# Edits to a helical minibinder against a Treponema DNA specificity domain

The target is a type I restriction modification DNA specificity domain-containing protein from Treponema. Its binding site poses a mixed chemical problem: aromatic and aliphatic side chains form a greasy surface across helices and a neighbouring pair of strands, but acidic and basic residues are scattered through it. A binder has to cover the greasy parts without burying unpaired charge, and has to match the charges it meets. The binder here is a 64-residue helical minibinder. Structures and binding changes alike are computed by a structure prediction model, not measured.

Target sequence: MWCRLGEISSELGDGIHGTPEYKQNGSCYFINGNNLSNGKIIIKEETKTVGEEQYRRYKKSLSSKTMFVSINGTLGSIAFYNNEHIILGKSVCYFNLVNERLKYFFYFLLNSQYFQKYAKEVATGSTIKNVSLKAMNSFLIPLPPLFEQQRIVTKIEELFAQLDFITTTLTK

Starting binder sequence: MDYLELAEELVEEAKKHGNKDLLDKVKELILFYGIAEAISYNDPDSEVIPEALEHFYKFREEFR

In the starting model, binder helices 1 and 2 make nearly all the contacts. L4, E8, V11 and K15 of helix 1 lie along target residues R151 to I166. Helix 2 runs from K20 and L23, near target I166 and T167, through K27, I30 and L31 around target F160, to I35, A38, I39, Y41 and N42 near target F105, Y114, P142, P144 and the strand residues M1 and W2. This design is the first baseline.

Variant 1. The edits K27R, E37Q and N42V, all in helix 2, are together predicted to boost binding. R27 keeps the old lysine's contacts with target F160 and L163 and its salt bridge with D164. E37 had paired with target R151 but sat close to the like-charged E148; Q37 hydrogen-bonds to E148 instead, while binder D2 picks up the salt bridge with R151. N42 had hydrogen-bonded to the backbone of target M1, whereas V42 packs against M1, W2, P142 and P144. Relief of the charge clash and better greasy contact are plausible reasons, but the edits are not separated. All three carry forward into the new baseline.

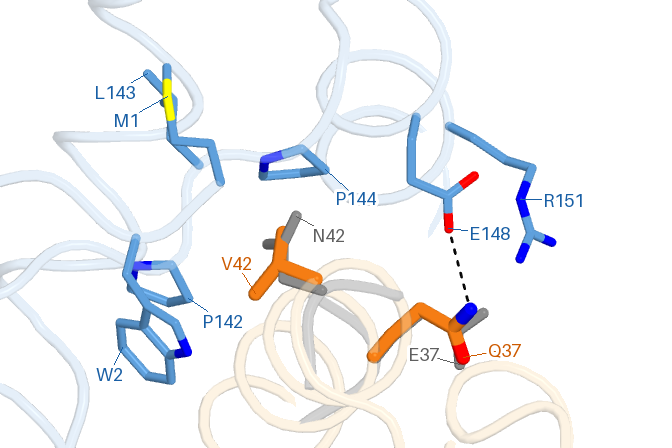
Close-up of N42V and E37Q, with the old side chains in gray, the new ones in orange and target residues, including W2, P142, E148 and R151, in blue. In every panel, a dashed line is a polar contact in that particular model; the text follows the consensus of the predictions, so the two can differ.

Variant 2. The edits R27Y and L31K, in helix 2, are predicted to be tolerated, with binding about unchanged. Y27 still packs against target F160 and L163 and replaces the salt bridge to D164 with hydrogen bonds to D164 and to the backbone of L163 and D164. L31 had covered F108, N111, S112, I156 and F160; K31 keeps only F108 and F160. The tyrosine's new hydrogen bonds may offset what is lost, though the pair cannot be split. The baseline stays as it was, with R27 and L31.

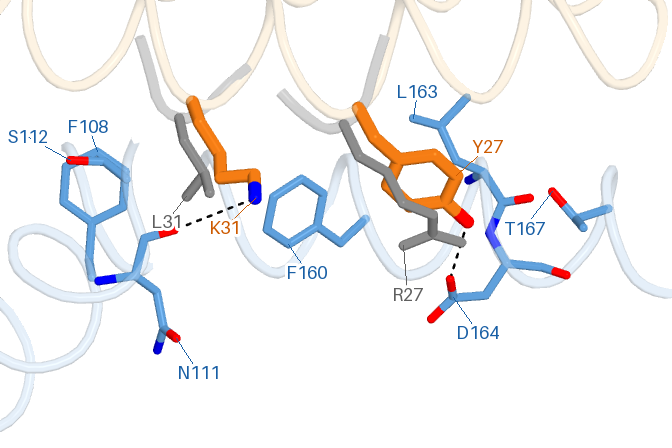
Close-up of R27Y and L31K, with target residues including F108, F160, L163 and D164.

Variant 3. With E12Q and K15P in helix 1 and L31A in helix 2, computed binding goes down. Q12 loses a marginal contact with target Q162, and P15 loses the hydrogen bond to Q162 while still touching I166. A31 reaches only F108, where L31 also met N111, S112, I156 and F160. Alanine's small size probably leaves part of this greasy surface uncovered, but the other two edits may contribute. None is kept.

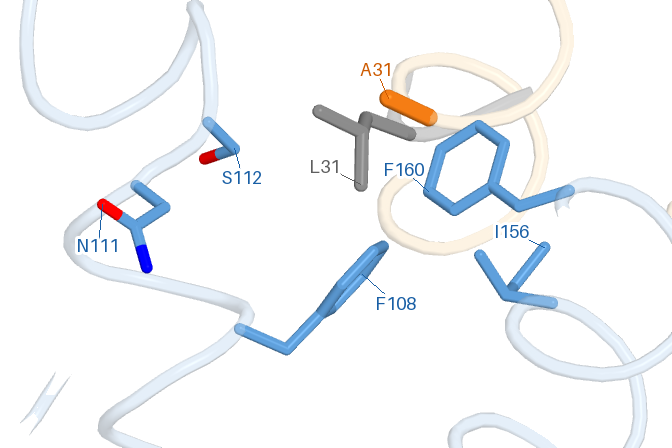
Close-up of L31A, with target residues F108, N111, S112, I156 and F160.

Variant 4. The edits A38G and I39D, near the end of helix 2, are predicted to diminish binding. A38 had packed against target F105, P142 and P144; G38 makes only glancing contact there. I39 had packed against W2, Y114 and P142, and D39 retains P142 alone. A charged aspartate is likely a poor partner for this largely aromatic and greasy pocket, although the glycine may also cost something. The baseline keeps A38 and I39.

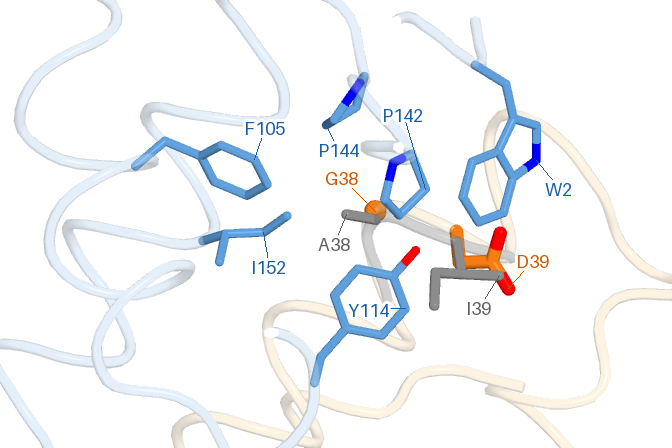
Close-up of A38G and I39D, with target residues including W2, F105, Y114 and P142.

Variant 5. The edits A7F in helix 1, G18F in the following loop and R27F in helix 2 have a strongly negative predicted effect. In the baseline, A7 and G18 just graze target L159 and L170, while R27 packs against F160 and L163 and pairs with D164. The model does not settle on a reliable placement for the variant, so its new contacts cannot be read. Phenylalanine cannot replace the arginine's charge beside D164, which may matter, but the three edits remain entangled. All are dropped.

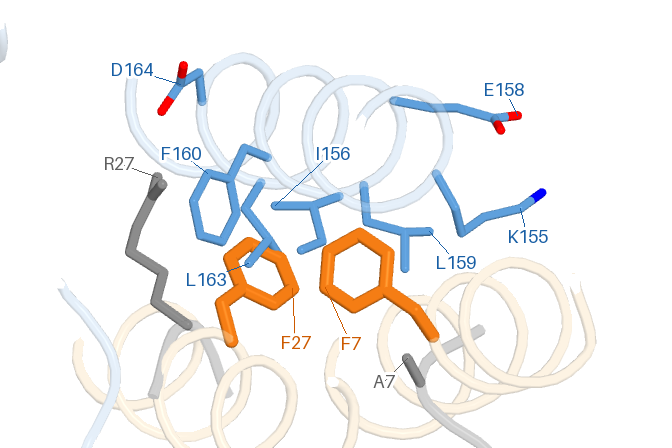
Close-up of R27F and A7F laid onto the earlier design's pose, with target residues including L159, F160, L163 and D164.

Variant 6. Carrying R27K and A38Q in helix 2 and E51M in helix 3, this variant ranks worse in the predictions. K27 retains every contact of R27, including the salt bridge with target D164. Q38 keeps F105, P142 and P144, and adds I152 and a hydrogen bond to the backbone of P142. M51 gives up a salt bridge with target K117, but variant 2 also lost that bridge at little predicted cost. The contacts therefore leave the decline unexplained. The baseline is unchanged.

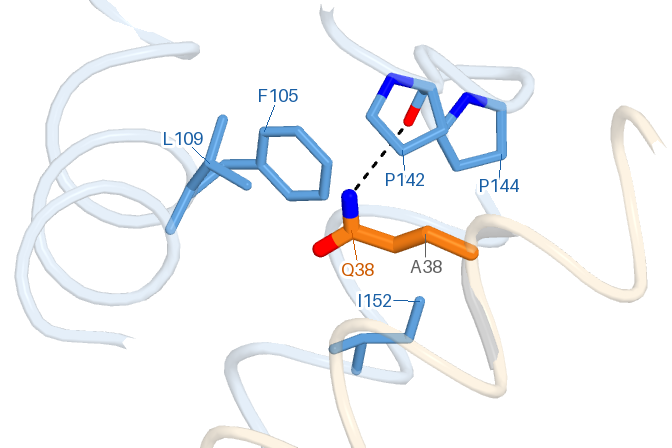
Close-up of A38Q, with target residues F105, L109, P142, P144 and I152.

Variant 7. The edits I30V in helix 2 and H55K in helix 3 are together predicted to be advantageous. I30 had packed against target I156, L159, F160 and L163; the slimmer V30 keeps the first three and lets go of L163. Neither H55 nor K55 has a lasting contact with the target, and E51 loses its salt bridge with K117. Nothing in these contacts accounts for the gain, and the two edits are not separated. Both carry forward, so the baseline now has V30 and K55.

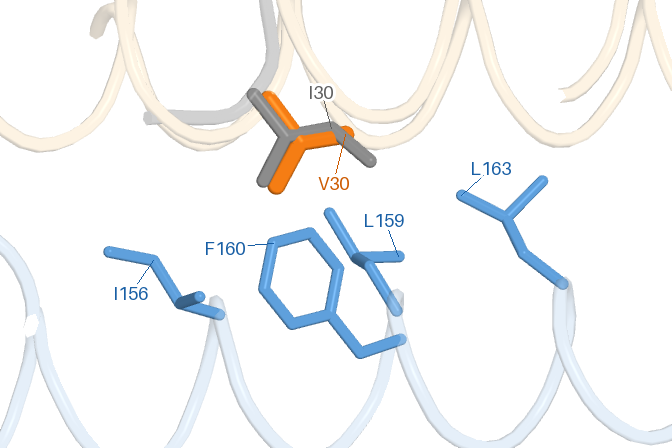
Close-up of I30V, with target residues I156, L159, F160 and L163.

Variant 8. For R27L, Y41F and V42K, all in helix 2, computed binding goes down sharply. The baseline's R27 pairs with target D164, Y41 lies against P144, P145, F147 and E148, and V42 packs against M1, W2, P142 and P144. The variant's placement is too uncertain for its own contacts to be trusted. Putting a lysine charge at the greasy patch around W2 is a plausible problem, but no single edit can be blamed. The baseline stands.

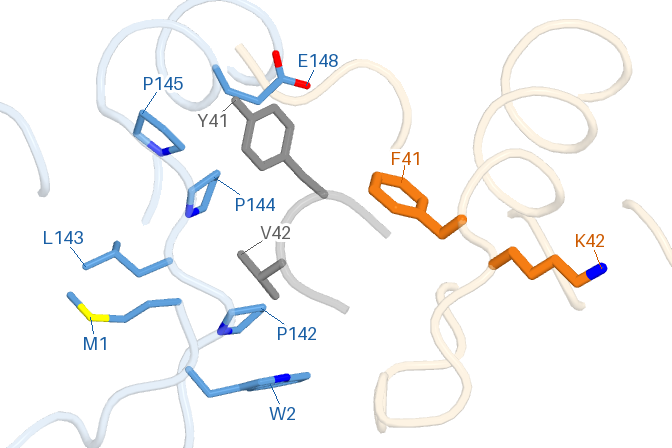
Close-up of Y41F and V42K laid onto the earlier design's pose, with target residues including M1, W2, P144 and E148.

Variant 9. The edits A7L in helix 1, N19Y in the loop and Y41N in helix 2 are predicted to be severely damaging. L7 gains a fuller contact with target L159, and Y19 merely brushes L170, as N19 did. N41 holds on to P144 but loses P145, F147 and E148. Farther away, D2 loses its salt bridge with R151, and L4 loses R151 and I152. Asparagine is smaller than tyrosine and has no aromatic ring, a likely part of the loss. No edit is retained.

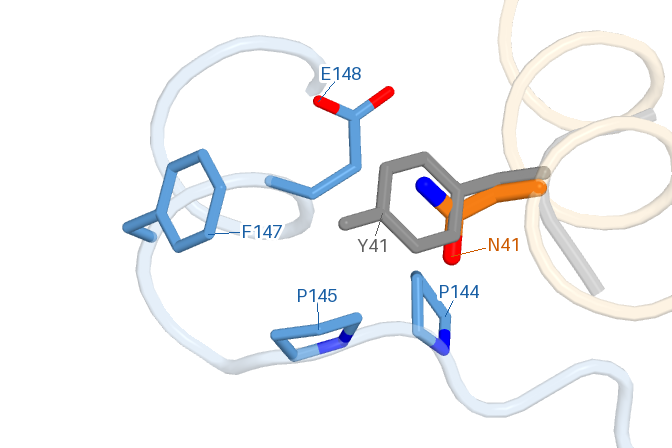
Close-up of Y41N, with target residues P144, P145, F147 and E148.

Variant 10. With L23V in helix 2 and Y57E and R60K in helix 3, the variant ranks better in the predictions. L23 had packed against target I166 and T167; V23 stays on I166 and exchanges T167 for L163. Positions 57 and 60 have no lasting target contact before or after. The move from a threonine to a leucine neighbour may suit an aliphatic valine, but the helix 3 edits could also contribute. All three carry forward, making V23, E57 and K60 part of the baseline.

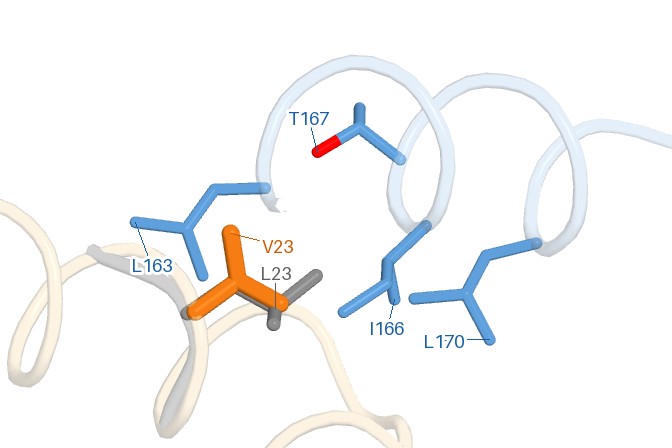
Close-up of L23V, with target residues L163, I166, T167 and L170.

Variant 11. The edits V26A, E28D and I39V, spread along helix 2, are predicted to diminish binding. A26 still packs against target L163, as V26 did. D28 loses a marginal contact with Q113. V39 stays against W2 and P142 but no longer packs against Y114, which I39 had reached. Valine's smaller side chain may cover this pocket less fully, though the variant does not isolate that edit. The baseline is retained.

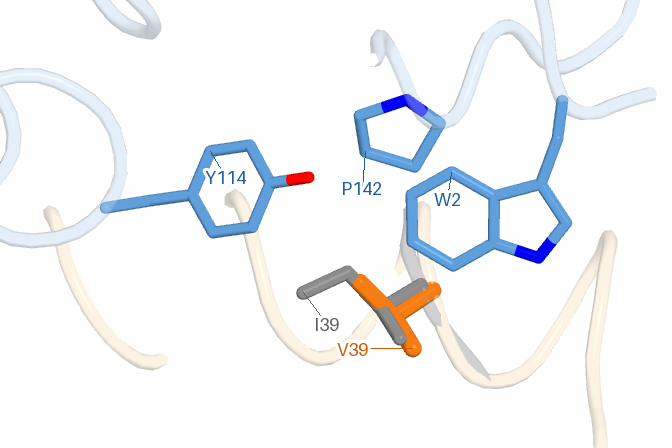
Close-up of I39V, with target residues W2, Y114 and P142.

Variant 12. The edits L4I and V11Q in helix 1 and R27H in helix 2 bring a large predicted loss of binding. L4 had packed against target R151, I152 and K155; I4 only grazes K155. Q11 retains Q162 but gives up L159 and L163, and H27 keeps F160 and L163 without the salt bridge to D164. D2 also loses its pairing with R151. A polar glutamine is probably a poor match for the two leucines, but the damage cannot be assigned to one edit. None is adopted.

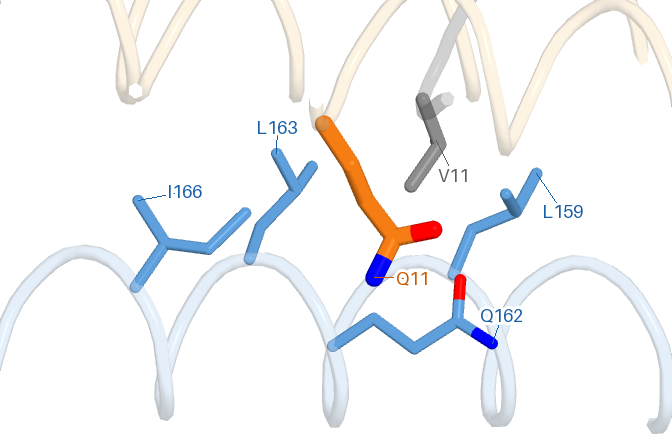
Close-up of V11Q, with target residues L159, Q162, L163 and I166.

Variant 13. For V23M, Q37Y and Y41W in helix 2, the predicted effect is negative. M23 keeps target I166 but loses L163. Y37 hydrogen-bonds to both E148 and R151 and packs against E148 and I152, more contact than Q37 makes. W41 matches Y41 against P144, P145 and E148. Elsewhere, L4 loses I152 and E8 loses L159, while R27 gains a hydrogen bond to T167. These mixed changes do not settle why the variant fares worse. The baseline keeps V23, Q37 and Y41.

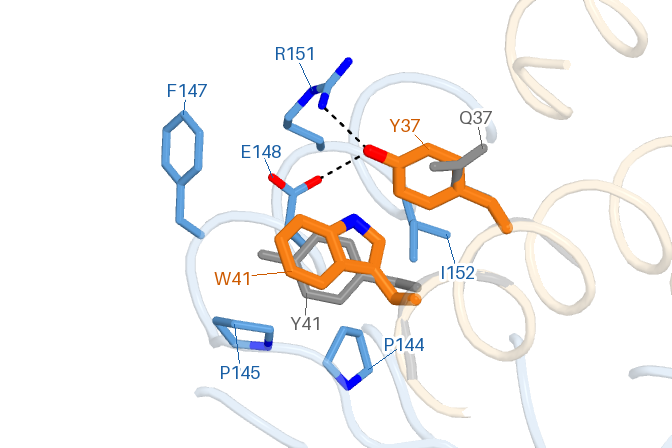
Close-up of Y41W and Q37Y, with target residues including P144, P145, E148, R151 and I152.

Variant 14. The edits L10T in helix 1 and I35V in helix 2 are predicted to be damaging. Position 10 has no lasting target contact with either residue. V35 packs against target L109 and Y114, just as I35 does, and the only listed loss is V23's contact with L163. That is too little to explain the result with confidence. Both edits are left out.

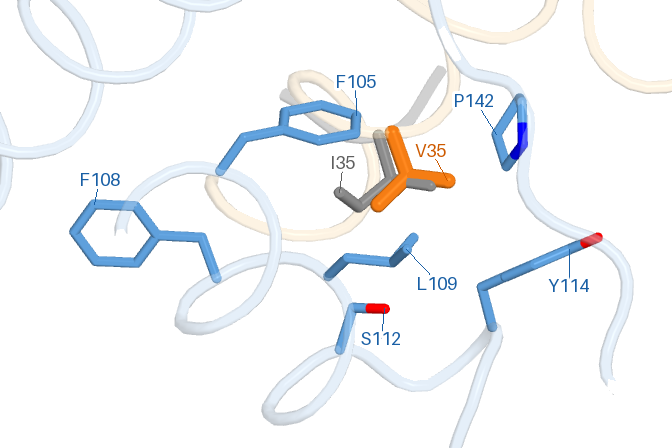
Close-up of I35V, with target residues including F105, L109 and Y114.

Variant 15. Carrying V26I, R27K and V30I in helix 2, this variant ranks far worse in the predictions. I26 still packs against target L163; K27 retains F160, L163 and the salt bridge with D164; I30 retains I156, L159 and F160. Only V23's contact with I166 disappears. The contacts do not explain so large a drop. V30I undoes an edit adopted in variant 7, but its share cannot be isolated. The baseline remains in place.

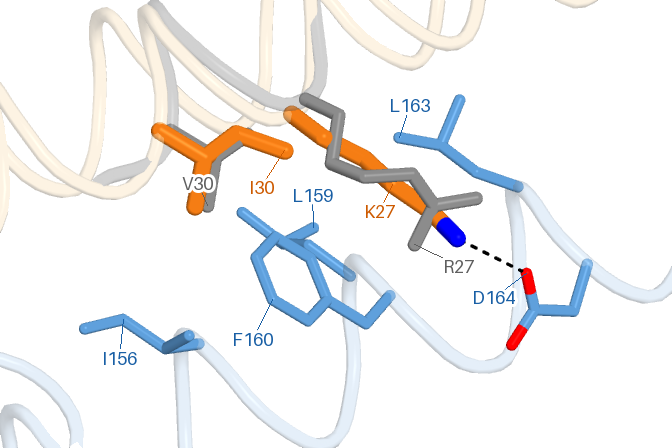
Close-up of V30I and R27K, with target residues I156, L159, F160, L163 and D164.

Variant 16. The edits D2F, in the loop before helix 1, and A38L, in helix 2, are predicted to diminish binding strongly. D2 had formed a salt bridge with target R151; F2 finds no lasting contact. L38 keeps F105 and P144 and gains I152, but loses P142. Binder M1 moves onto R151, I152 and K155, while L4 loses R151, E8 loses K155 and Q37 loses its hydrogen bond to E148. Removing the negative charge that pairs with R151 is a likely contributor, with A38L still a possible one. Neither edit is kept.

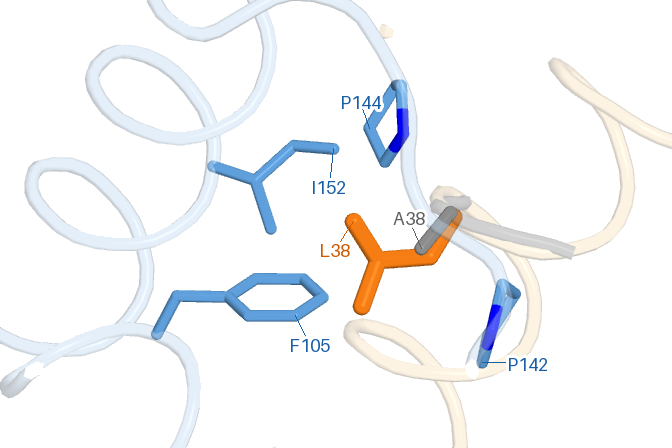
Close-up of A38L, with target residues F105, P142, P144 and I152.

Variant 17. With K20A and R27P in helix 2 and D43Q in the loop after it, computed binding goes down. A20 grazes target L170 much as K20 did. P27 still touches F160 and L163 but cannot form the salt bridge with D164. Q43 retains the hydrogen bond to W2 but loses the packing there. The missing positive charge at position 27 is a plausible reason, though the edits are not separated. The baseline stays as it was.

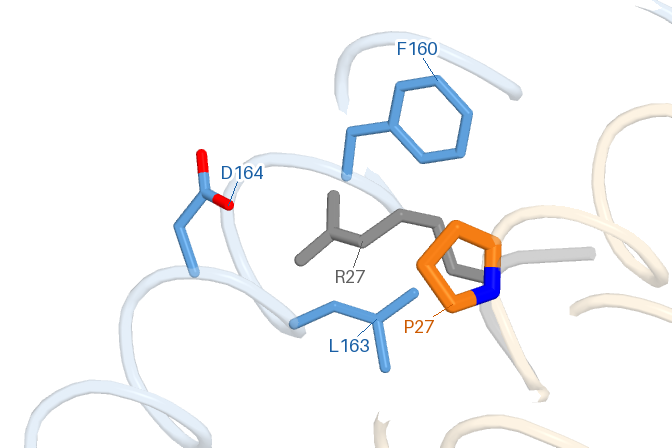
Close-up of R27P, with target residues F160, L163 and D164.

The best design overall is therefore the baseline set by variant 10. It combines K27R, E37Q, N42V, I30V, H55K, L23V, Y57E and R60K, and is predicted to bind far better than the starting design.

Final binder sequence: MDYLELAEELVEEAKKHGNKDLVDKVRELVLFYGIAQAISYVDPDSEVIPEALEKFEKFKEEFR

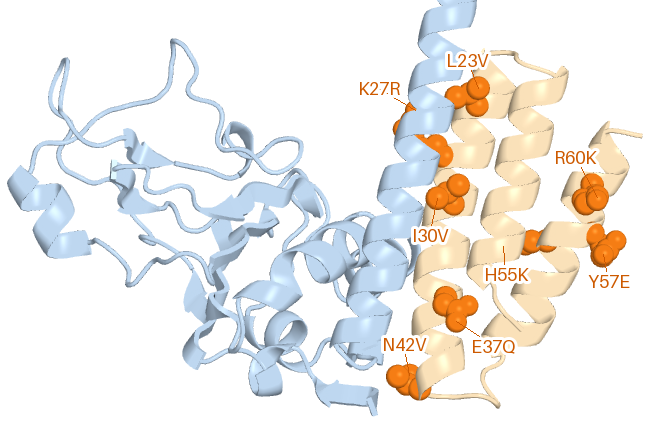
The whole final complex, with the target in pale blue, the binder in pale orange and the side chains that differ from the start shown as orange spheres.

What this target wants from a binder, as far as the predictions go, is a greasy helical face with charges placed only where they find partners. On helix 1, the predictions favor leucine at position 4 and valine at 11, facing target I152, L159 and L163. On helix 2, they favor valine at 23, 26 and 30 and isoleucine at 35 and 39. Leucine at 31 covers F108, I156 and F160 well; alanine there appears in a worse variant, while lysine, paired with R27Y, is tolerated.

Near P142 and P144, the favored residues are alanine at 38, tyrosine at 41 and valine at 42. Glycine, glutamine and leucine at 38 all appear in worse variants, so neither removing nor adding bulk there has helped. Aspartate at 39 and lysine at 42 are best avoided beside W2.

Among the polar positions, aspartate at 2 suits R151, glutamine at 37 suits E148, and arginine at 27 joins contact with F160 and L163 to a salt bridge with D164. Tyrosine is the only tested substitute for that arginine without a predicted loss. Lysine keeps the same contacts yet appears only in worse variants once arginine is in place, so contacts alone do not decide the ranking.

Most of these preferences come from edits made together. They are leads for single-edit tests, and whether any of these designs binds remains unknown.